Reading the interface of a minibinder for a metallo-beta-lactamase domain protein

The starting design is an 88-residue minibinder that lays a strand, two helices and its tail against the target, a metallo-beta-lactamase domain-containing protein from a bioreactor metagenome.

Target sequence: MCGVKFKIIHTPGHSPAHICVTTPDNVAYVGDALISYEVMRGSKLAYCVILREALESKEKLRNLNCNKYIVAHKGIYEDIFKLIDDNNDFFKEISVRVYNVINGTMTMEEIMRAVIKEFKISVKTIYKYNVLERMLRSYVEYLDETESIKLIMEDGFLKYIRNEEII

Starting design: GVKIFDNGIYLDPDDKVTLYDENDEELAVVTFEEFLKLLLSLSWGIEDEDKIDELADEIYAAMVESGEEMLLVFMRFKDEYYPDDYYF

Binder Thr18 and Tyr20 pair through backbone hydrogen bonds with the target strand carrying Val4, Phe6 and Ile8. The binder's first and third helices cover a largely nonpolar surface around target Ile19, Val21, Tyr29 and Ile70, and its last residue, Phe88, rests among target Ile121, Val131, Leu132 and Met135.

Every structure and outcome here reflects a computed picture of the interface rather than a laboratory measurement. Each step makes substitutions in the working design, the best binder so far, and they carry forward only if predicted affinity increases.

Step 1. Problem: Binder Leu42 touches target Ile19, with binder Ser43 loosely alongside. Binder Leu71 meets target Tyr29, and binder Asp79 hydrogen-bonds to target His73. What does L42A/S43L/L71F/D79E do? Solution: Predicted affinity decreases. The new Leu43 and Phe71 both broaden their contacts, but binder Phe35 and Leu39 leave target Val21, and binder Trp44 loses its hydrogen bond to target Tyr29. The helices may sit differently, though no single substitution can be blamed.

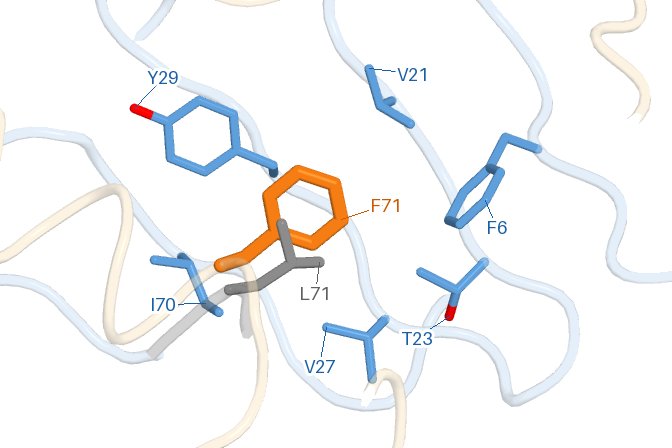
L71F, with the old side chain gray and the new one orange, near target Phe6, Val21, Thr23 and Tyr29 in blue. In every panel, a dashed line is a polar contact in that particular model; the text follows the consensus of the predictions, so the two can differ.

Step 2. Problem: Binder Glu22 touches target Ile9, hydrogen-bonds to the His10 backbone and forms a salt bridge with Lys60. Binder Tyr86 lies against target Tyr47 and Val131. How does E22L/Y86W fare? Solution: Predicted affinity holds about level. Of those target partners, Leu22 keeps only Ile9 and Trp86 only Tyr47. The lost polar links may be worth little because water competes for them.

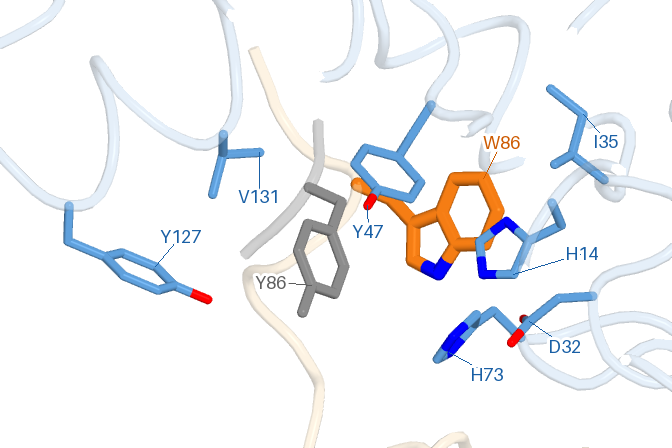
Y86W beside target Tyr47, Tyr127 and Val131.

Step 3. Problem: In the binder, Thr18 pairs with the target strand, Asp21 grazes it, Leu71 meets target Tyr29, and Phe88 sits in its nonpolar pocket while bonding to the backbone of target Lys44. What follows from T18N/D21E/L71N/F88P? Solution: The set decreases predicted affinity. Binder Glu21 and Asn71 gain hydrogen bonds, but Pro88 gives up both the pocket and the backbone bond. Proline has neither phenylalanine's reach nor a backbone NH to donate, which makes it a likely contributor.

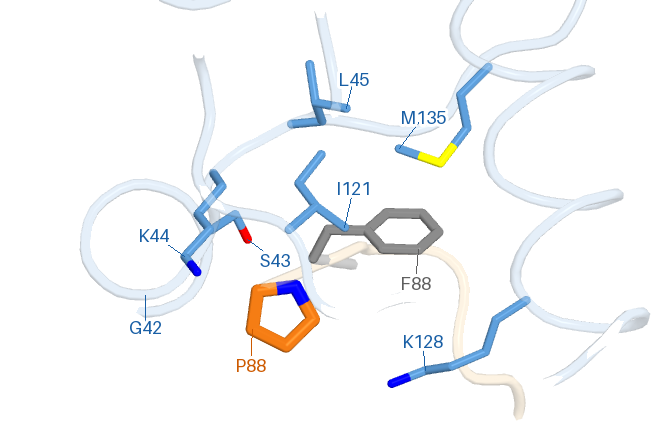
F88P with target Lys44, Leu45, Ile121 and Met135.

Step 4. Problem: Binder Thr18 bonds to the backbone of target Val4 and Phe6, and binder Asp21 skims target Lys7 and Ile8. What about T18V/D21E? Solution: There is little change in predicted affinity. Val18 preserves the strand pairing, as expected for bonds made by the backbone. Binder Glu21 gains a hydrogen bond to target His10, while binder Leu27 leaves target Ile8. D21E therefore seems an unlikely cause of the previous decrease.

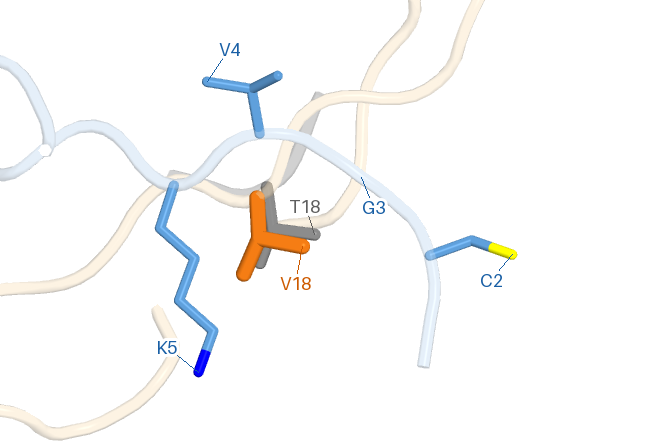
T18V next to target Gly3, Val4 and Lys5.

Step 5. Problem: Binder Asp6 hardly reaches target Asp25, while binder Glu22 engages target Ile9, His10 and Lys60. Does D6E/E22L change anything? Solution: Predicted affinity stays much the same. Binder Glu6 remains peripheral, and Leu22 again keeps only target Ile9, further suggesting that the salt bridge is dispensable.

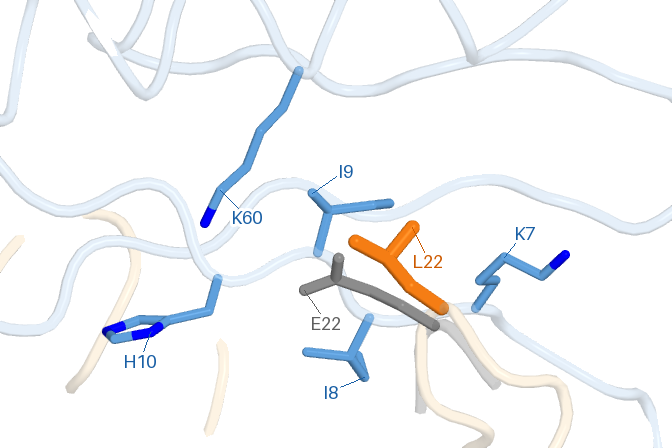
E22L near target Ile9, His10 and Lys60.

Step 6. Problem: Binder Leu11 rests on target Val4, and binder Ser43 hovers near target Ile19 and Tyr29. What comes of L11F/S43T? Solution: The pair leaves predicted affinity about where it was. Phe11 keeps the same partner and Thr43 settles against both target residues. The contacts with target Val21 and the binder Trp44 hydrogen bond lost in step 1 vanish here too, so those losses alone probably do not explain that decrease.

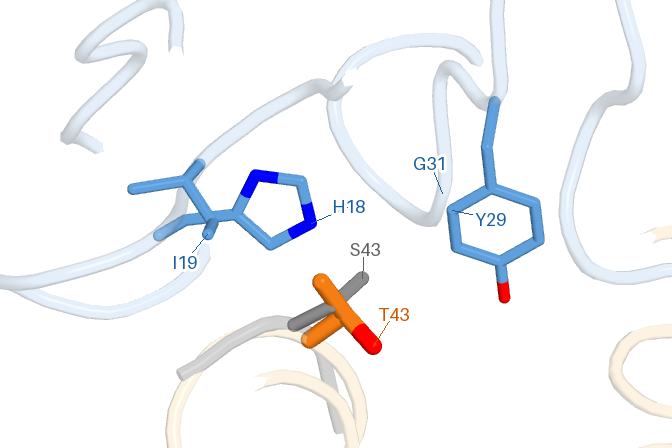
S43T among target His18, Ile19 and Tyr29.

Step 7. Problem: Binder Thr18 holds the target strand through its backbone, and binder Glu22 pairs its charge with target Lys60. Where does T18I/E22Q lead? Solution: Predicted affinity is essentially unchanged. Ile18 keeps the pairing and adds contact with target Gly3 and Lys5, while Gln22 touches only target Ile9. Both positions appear tolerant.

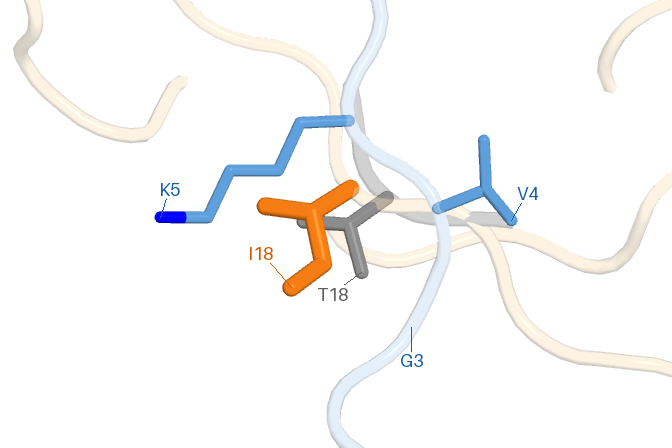
T18I alongside target Gly3, Val4 and Lys5.

Step 8. Problem: Binder Val17 touches target Val4 and Phe6, and binder Phe35 spans target Phe6 and Val21. What happens with V17F/F35V? Solution: Predicted affinity decreases. Phe17 keeps the same partners, but Val35 has no lasting contact. Binder Ile4 and Leu11 also lose contacts, and binder Thr18 loses its backbone bond to target Val4. Valine may be too short at position 35, or the ring at 17 may disturb the strand.

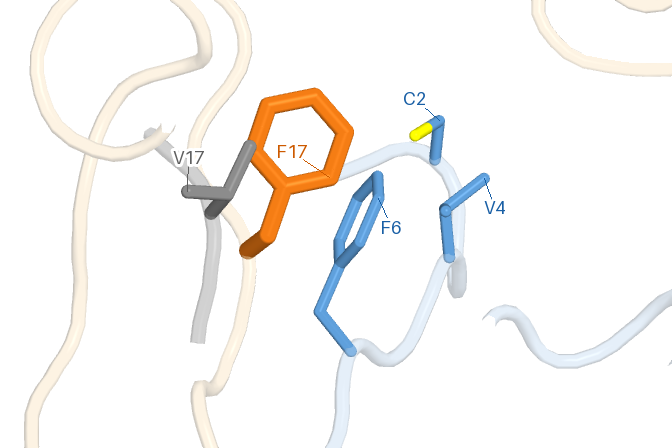
V17F facing target Cys2, Val4 and Phe6.

Step 9. Problem: On the binder's third helix, Met75 lies against target Ile70 and Ile76, and Lys78 forms a salt bridge with target Asp32 beside Ala72 and His73. How does M75Q/K78Y compare? Solution: Predicted affinity increases, and both substitutions enter the working design. Gln75 hydrogen-bonds to the backbone of target Val71, and Tyr78 hydrogen-bonds to target Asp32 while resting against Ala72 and His73. Binder Ser43 and Asp79 also gain bonds to the target backbone. This patch seems to suit side chains that combine packing with hydrogen bonding, though the credit cannot be divided.

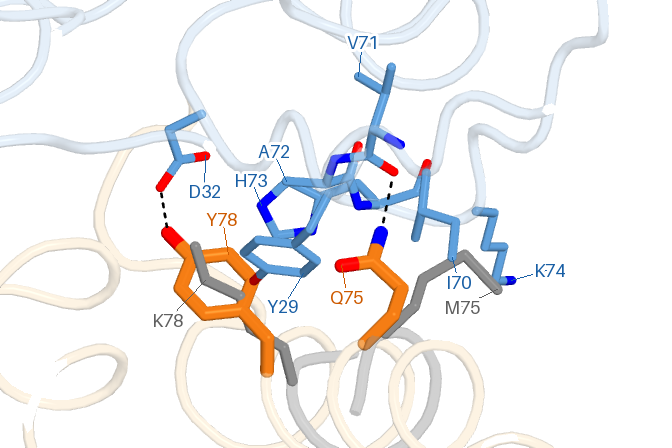
M75Q/K78Y with target Asp32, Ile70, Val71, Ala72 and His73.

Step 10. Problem: Binder Phe5 touches target Val4, Thr23, Pro24 and Asp25, and binder Asp24 forms a salt bridge with target Lys7. What is the effect of F5Y/D24H? Solution: Predicted affinity barely moves. Tyr5 retains only target Asp25 and His24 loses the bridge, while binder Thr18 and Tyr20 gain contact along the target strand. Either these gains compensate or the loop contacts matter little.

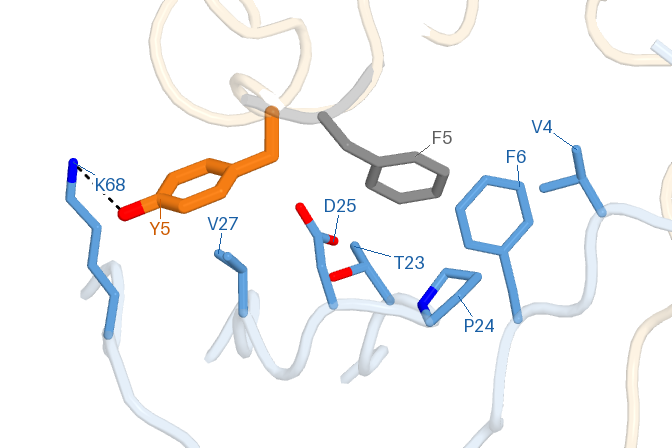
F5Y near target Val4, Thr23, Pro24 and Asp25.

Step 11. Problem: Binder Asp21 skims the target strand, and binder Leu42 meets target Ile19. Binder Glu22 and Glu69 form salt bridges with target Lys60 and Lys68, respectively. What does D21F/E22Q/L42I/E69Q bring? Solution: It decreases predicted affinity. Both bridges disappear and Phe21 finds no firm partner, although Ile42 adds target Ala17. Binder Trp44 and Gln75 lose hydrogen bonds. Since E22Q is tolerated in step 7, the cause more likely involves the other substitutions or the combined loss of negative charge.

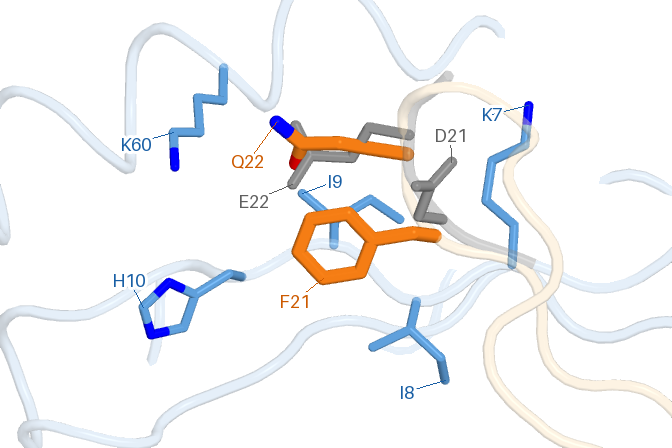
D21F/E22Q beside target Lys7, Ile8, Ile9 and Lys60.

Step 12. Problem: Binder Phe35 meets target Phe6 and Val21, and binder Phe74 meets target Tyr29. In the tail, Asp85 lies loosely by target Lys128 and Phe88 fills its pocket. How does F35E/F74W/D85Q/F88L turn out? Solution: Predicted affinity decreases. Trp74 keeps its partner and Gln85 stays loose. Leu88 retains the backbone bond but loses target Ile121, Val131 and Leu132, and Glu35 puts a charge against target Phe6. An underfilled pocket and a carboxylate on a nonpolar surface are both plausible costs.

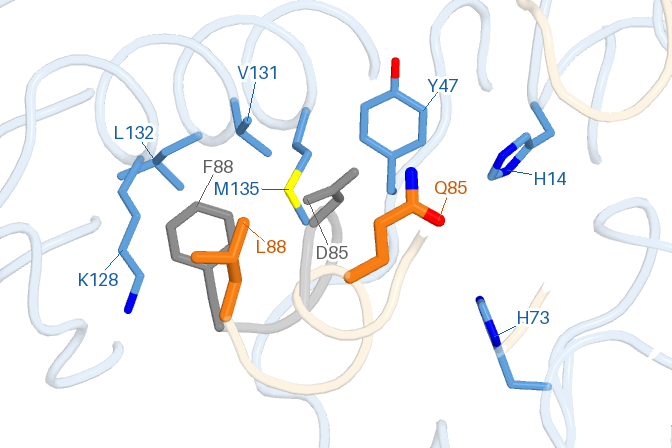
D85Q/F88L with target His73, Lys128, Val131, Leu132 and Met135.

Step 13. Problem: Binder Lys16 brushes target Gly3, while binder Tyr87 touches target Val39 and bonds through its backbone to target Lys128. What results from K16G/Y87F? Solution: Predicted affinity remains similar. Gly16 gains a backbone bond with target Met1, and Phe87 keeps its own but leaves target Val39. The tyrosine hydroxyl appears unnecessary.

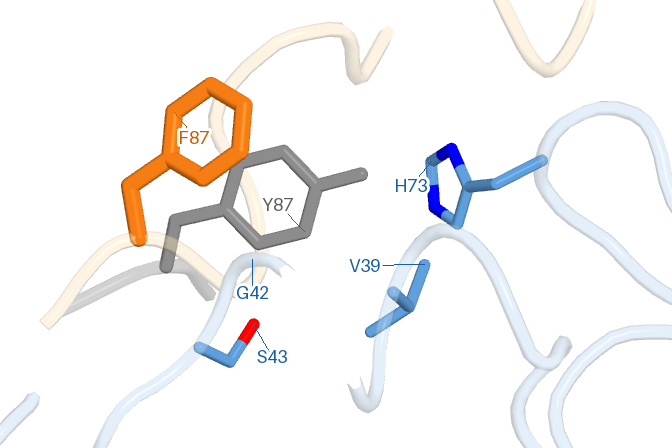
Y87F near target Val39, Ser43 and His73.

Step 14. Problem: Binder Ile9 grazes target Val4, and binder Phe35 covers target Phe6 and Val21. Binder Leu71 and Leu72 touch target Tyr29 and Ile70, respectively. What does I9R/F35L/L71F/L72E do? Solution: Predicted affinity increases, and all four join the working design. Phe71 spreads across target Phe6, Val21, Thr23 and Tyr29, and Leu35 stays on target Phe6. Glu72 takes over the salt bridge to target Lys68 from binder Glu69, while Arg9 remains peripheral. L71F also appears in step 1, so context seems to matter: the smaller Leu35 may leave room for its ring.

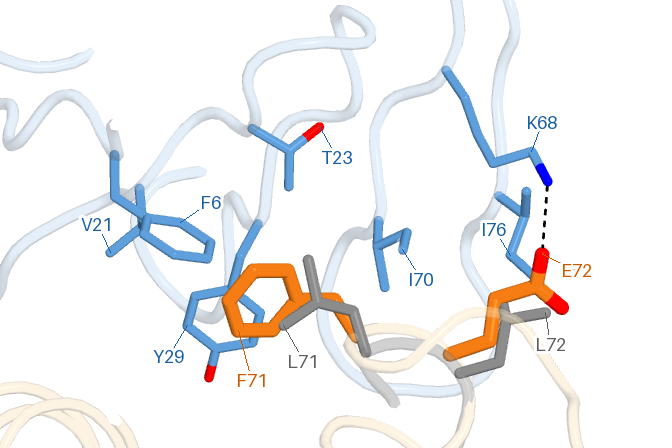
L71F/L72E among target Phe6, Val21, Tyr29, Lys68 and Ile76.

Step 15. Problem: Binder Arg9 lies near target Val4, binder Leu19 touches target Ile8, binder Leu42 meets target Ala17 and Ile19, and binder Phe71 reaches from target Phe6 to Tyr29. What follows from R9N/L19M/L42Y/F71L? Solution: Here predicted affinity decreases. Met19 and Tyr42 keep their partners, and Asn9 has none. Leu71 shifts toward target Val27, Lys68, Ile70 and Ile76, leaving Phe6, Val21 and Thr23. That fits a useful role for the ring without isolating it.

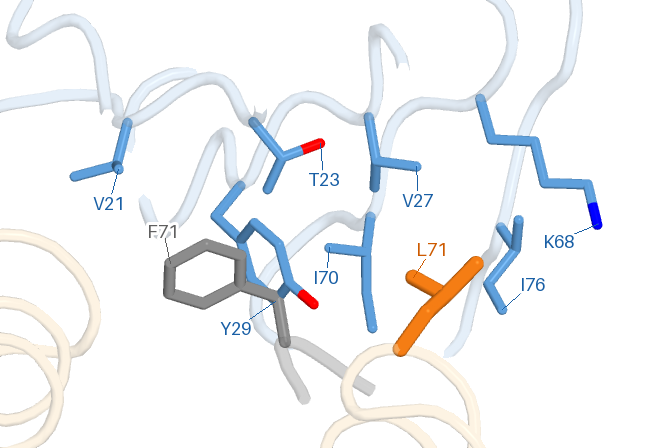
F71L with target Val21, Thr23, Val27, Tyr29 and Ile70.

Step 16. Problem: Binder Leu19 touches target Ile8, binder Glu22 pairs with target Lys60, binder Gln75 now lies along target Ile70 to Ala72, and binder Phe88 occupies its pocket. How does L19I/E22M/Q75W/F88I fare? Solution: The combination decreases predicted affinity. Ile19 keeps its contact, Met22 loses the polar links, and Trp75 reaches further. Ile88 bonds to the target backbone but loses target Lys128, Val131 and Leu132, so poorer filling of the pocket is again a likely contributor.

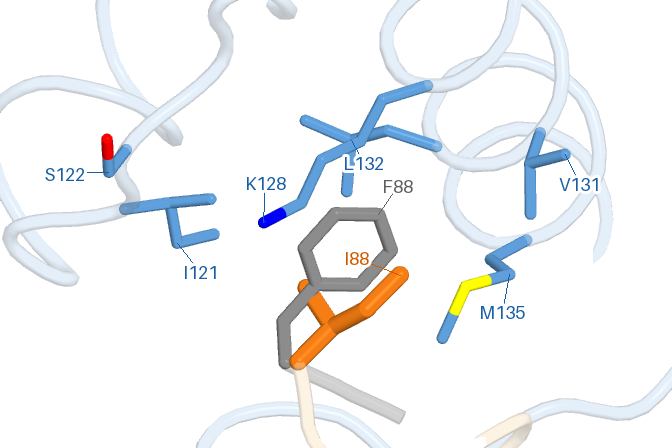
F88I near target Ile121, Lys128, Val131, Leu132 and Met135.

The best design overall comes from step 14. It carries I9R/F35L/L71F/L72E/M75Q/K78Y, with a confidently modelled interface and higher predicted affinity than the start.

Final design: GVKIFDNGRYLDPDDKVTLYDENDEELAVVTFEELLKLLLSLSWGIEDEDKIDELADEIYAAMVESGEEMFEVFQRFYDEYYPDDYYF

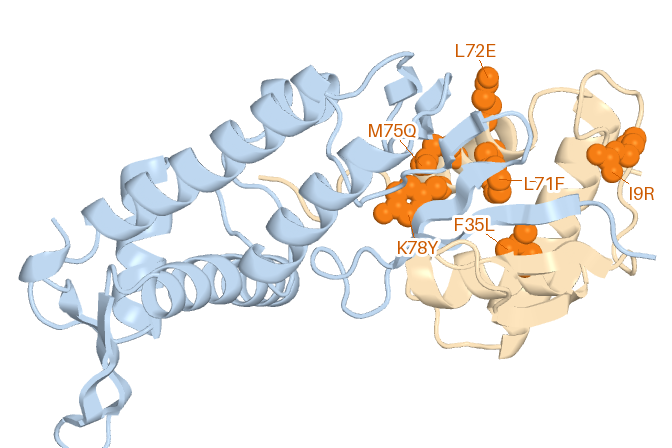
The whole final complex, with the target pale blue, the binder pale orange and side chains that differ from the start as orange spheres.

Against this target, the predictions favor a binder that keeps backbone pairing at positions 18 and 20 and covers the nonpolar face around target Phe6, Val21 and Tyr29, best with Phe71 and Leu35 together. Further along the binder's third helix, they favor Gln75 with Tyr78, which offer packing and polar groups near target Asp32 and Ile70 to His73. A binder glutamate at 69 or 72 pairs with target Lys68 in every working design. In the tail, they favor Phe88 filling the pocket at target Ile121, Val131, Leu132 and Met135.

The side chains at binder positions 18 and 22 appear freer to vary. The predictions argue against proline or a smaller aliphatic residue at 88, valine or glutamate at 35, and removing the acidic residues at 21, 22 and 69 together. Each of these preferences is inferred from substitutions made in groups.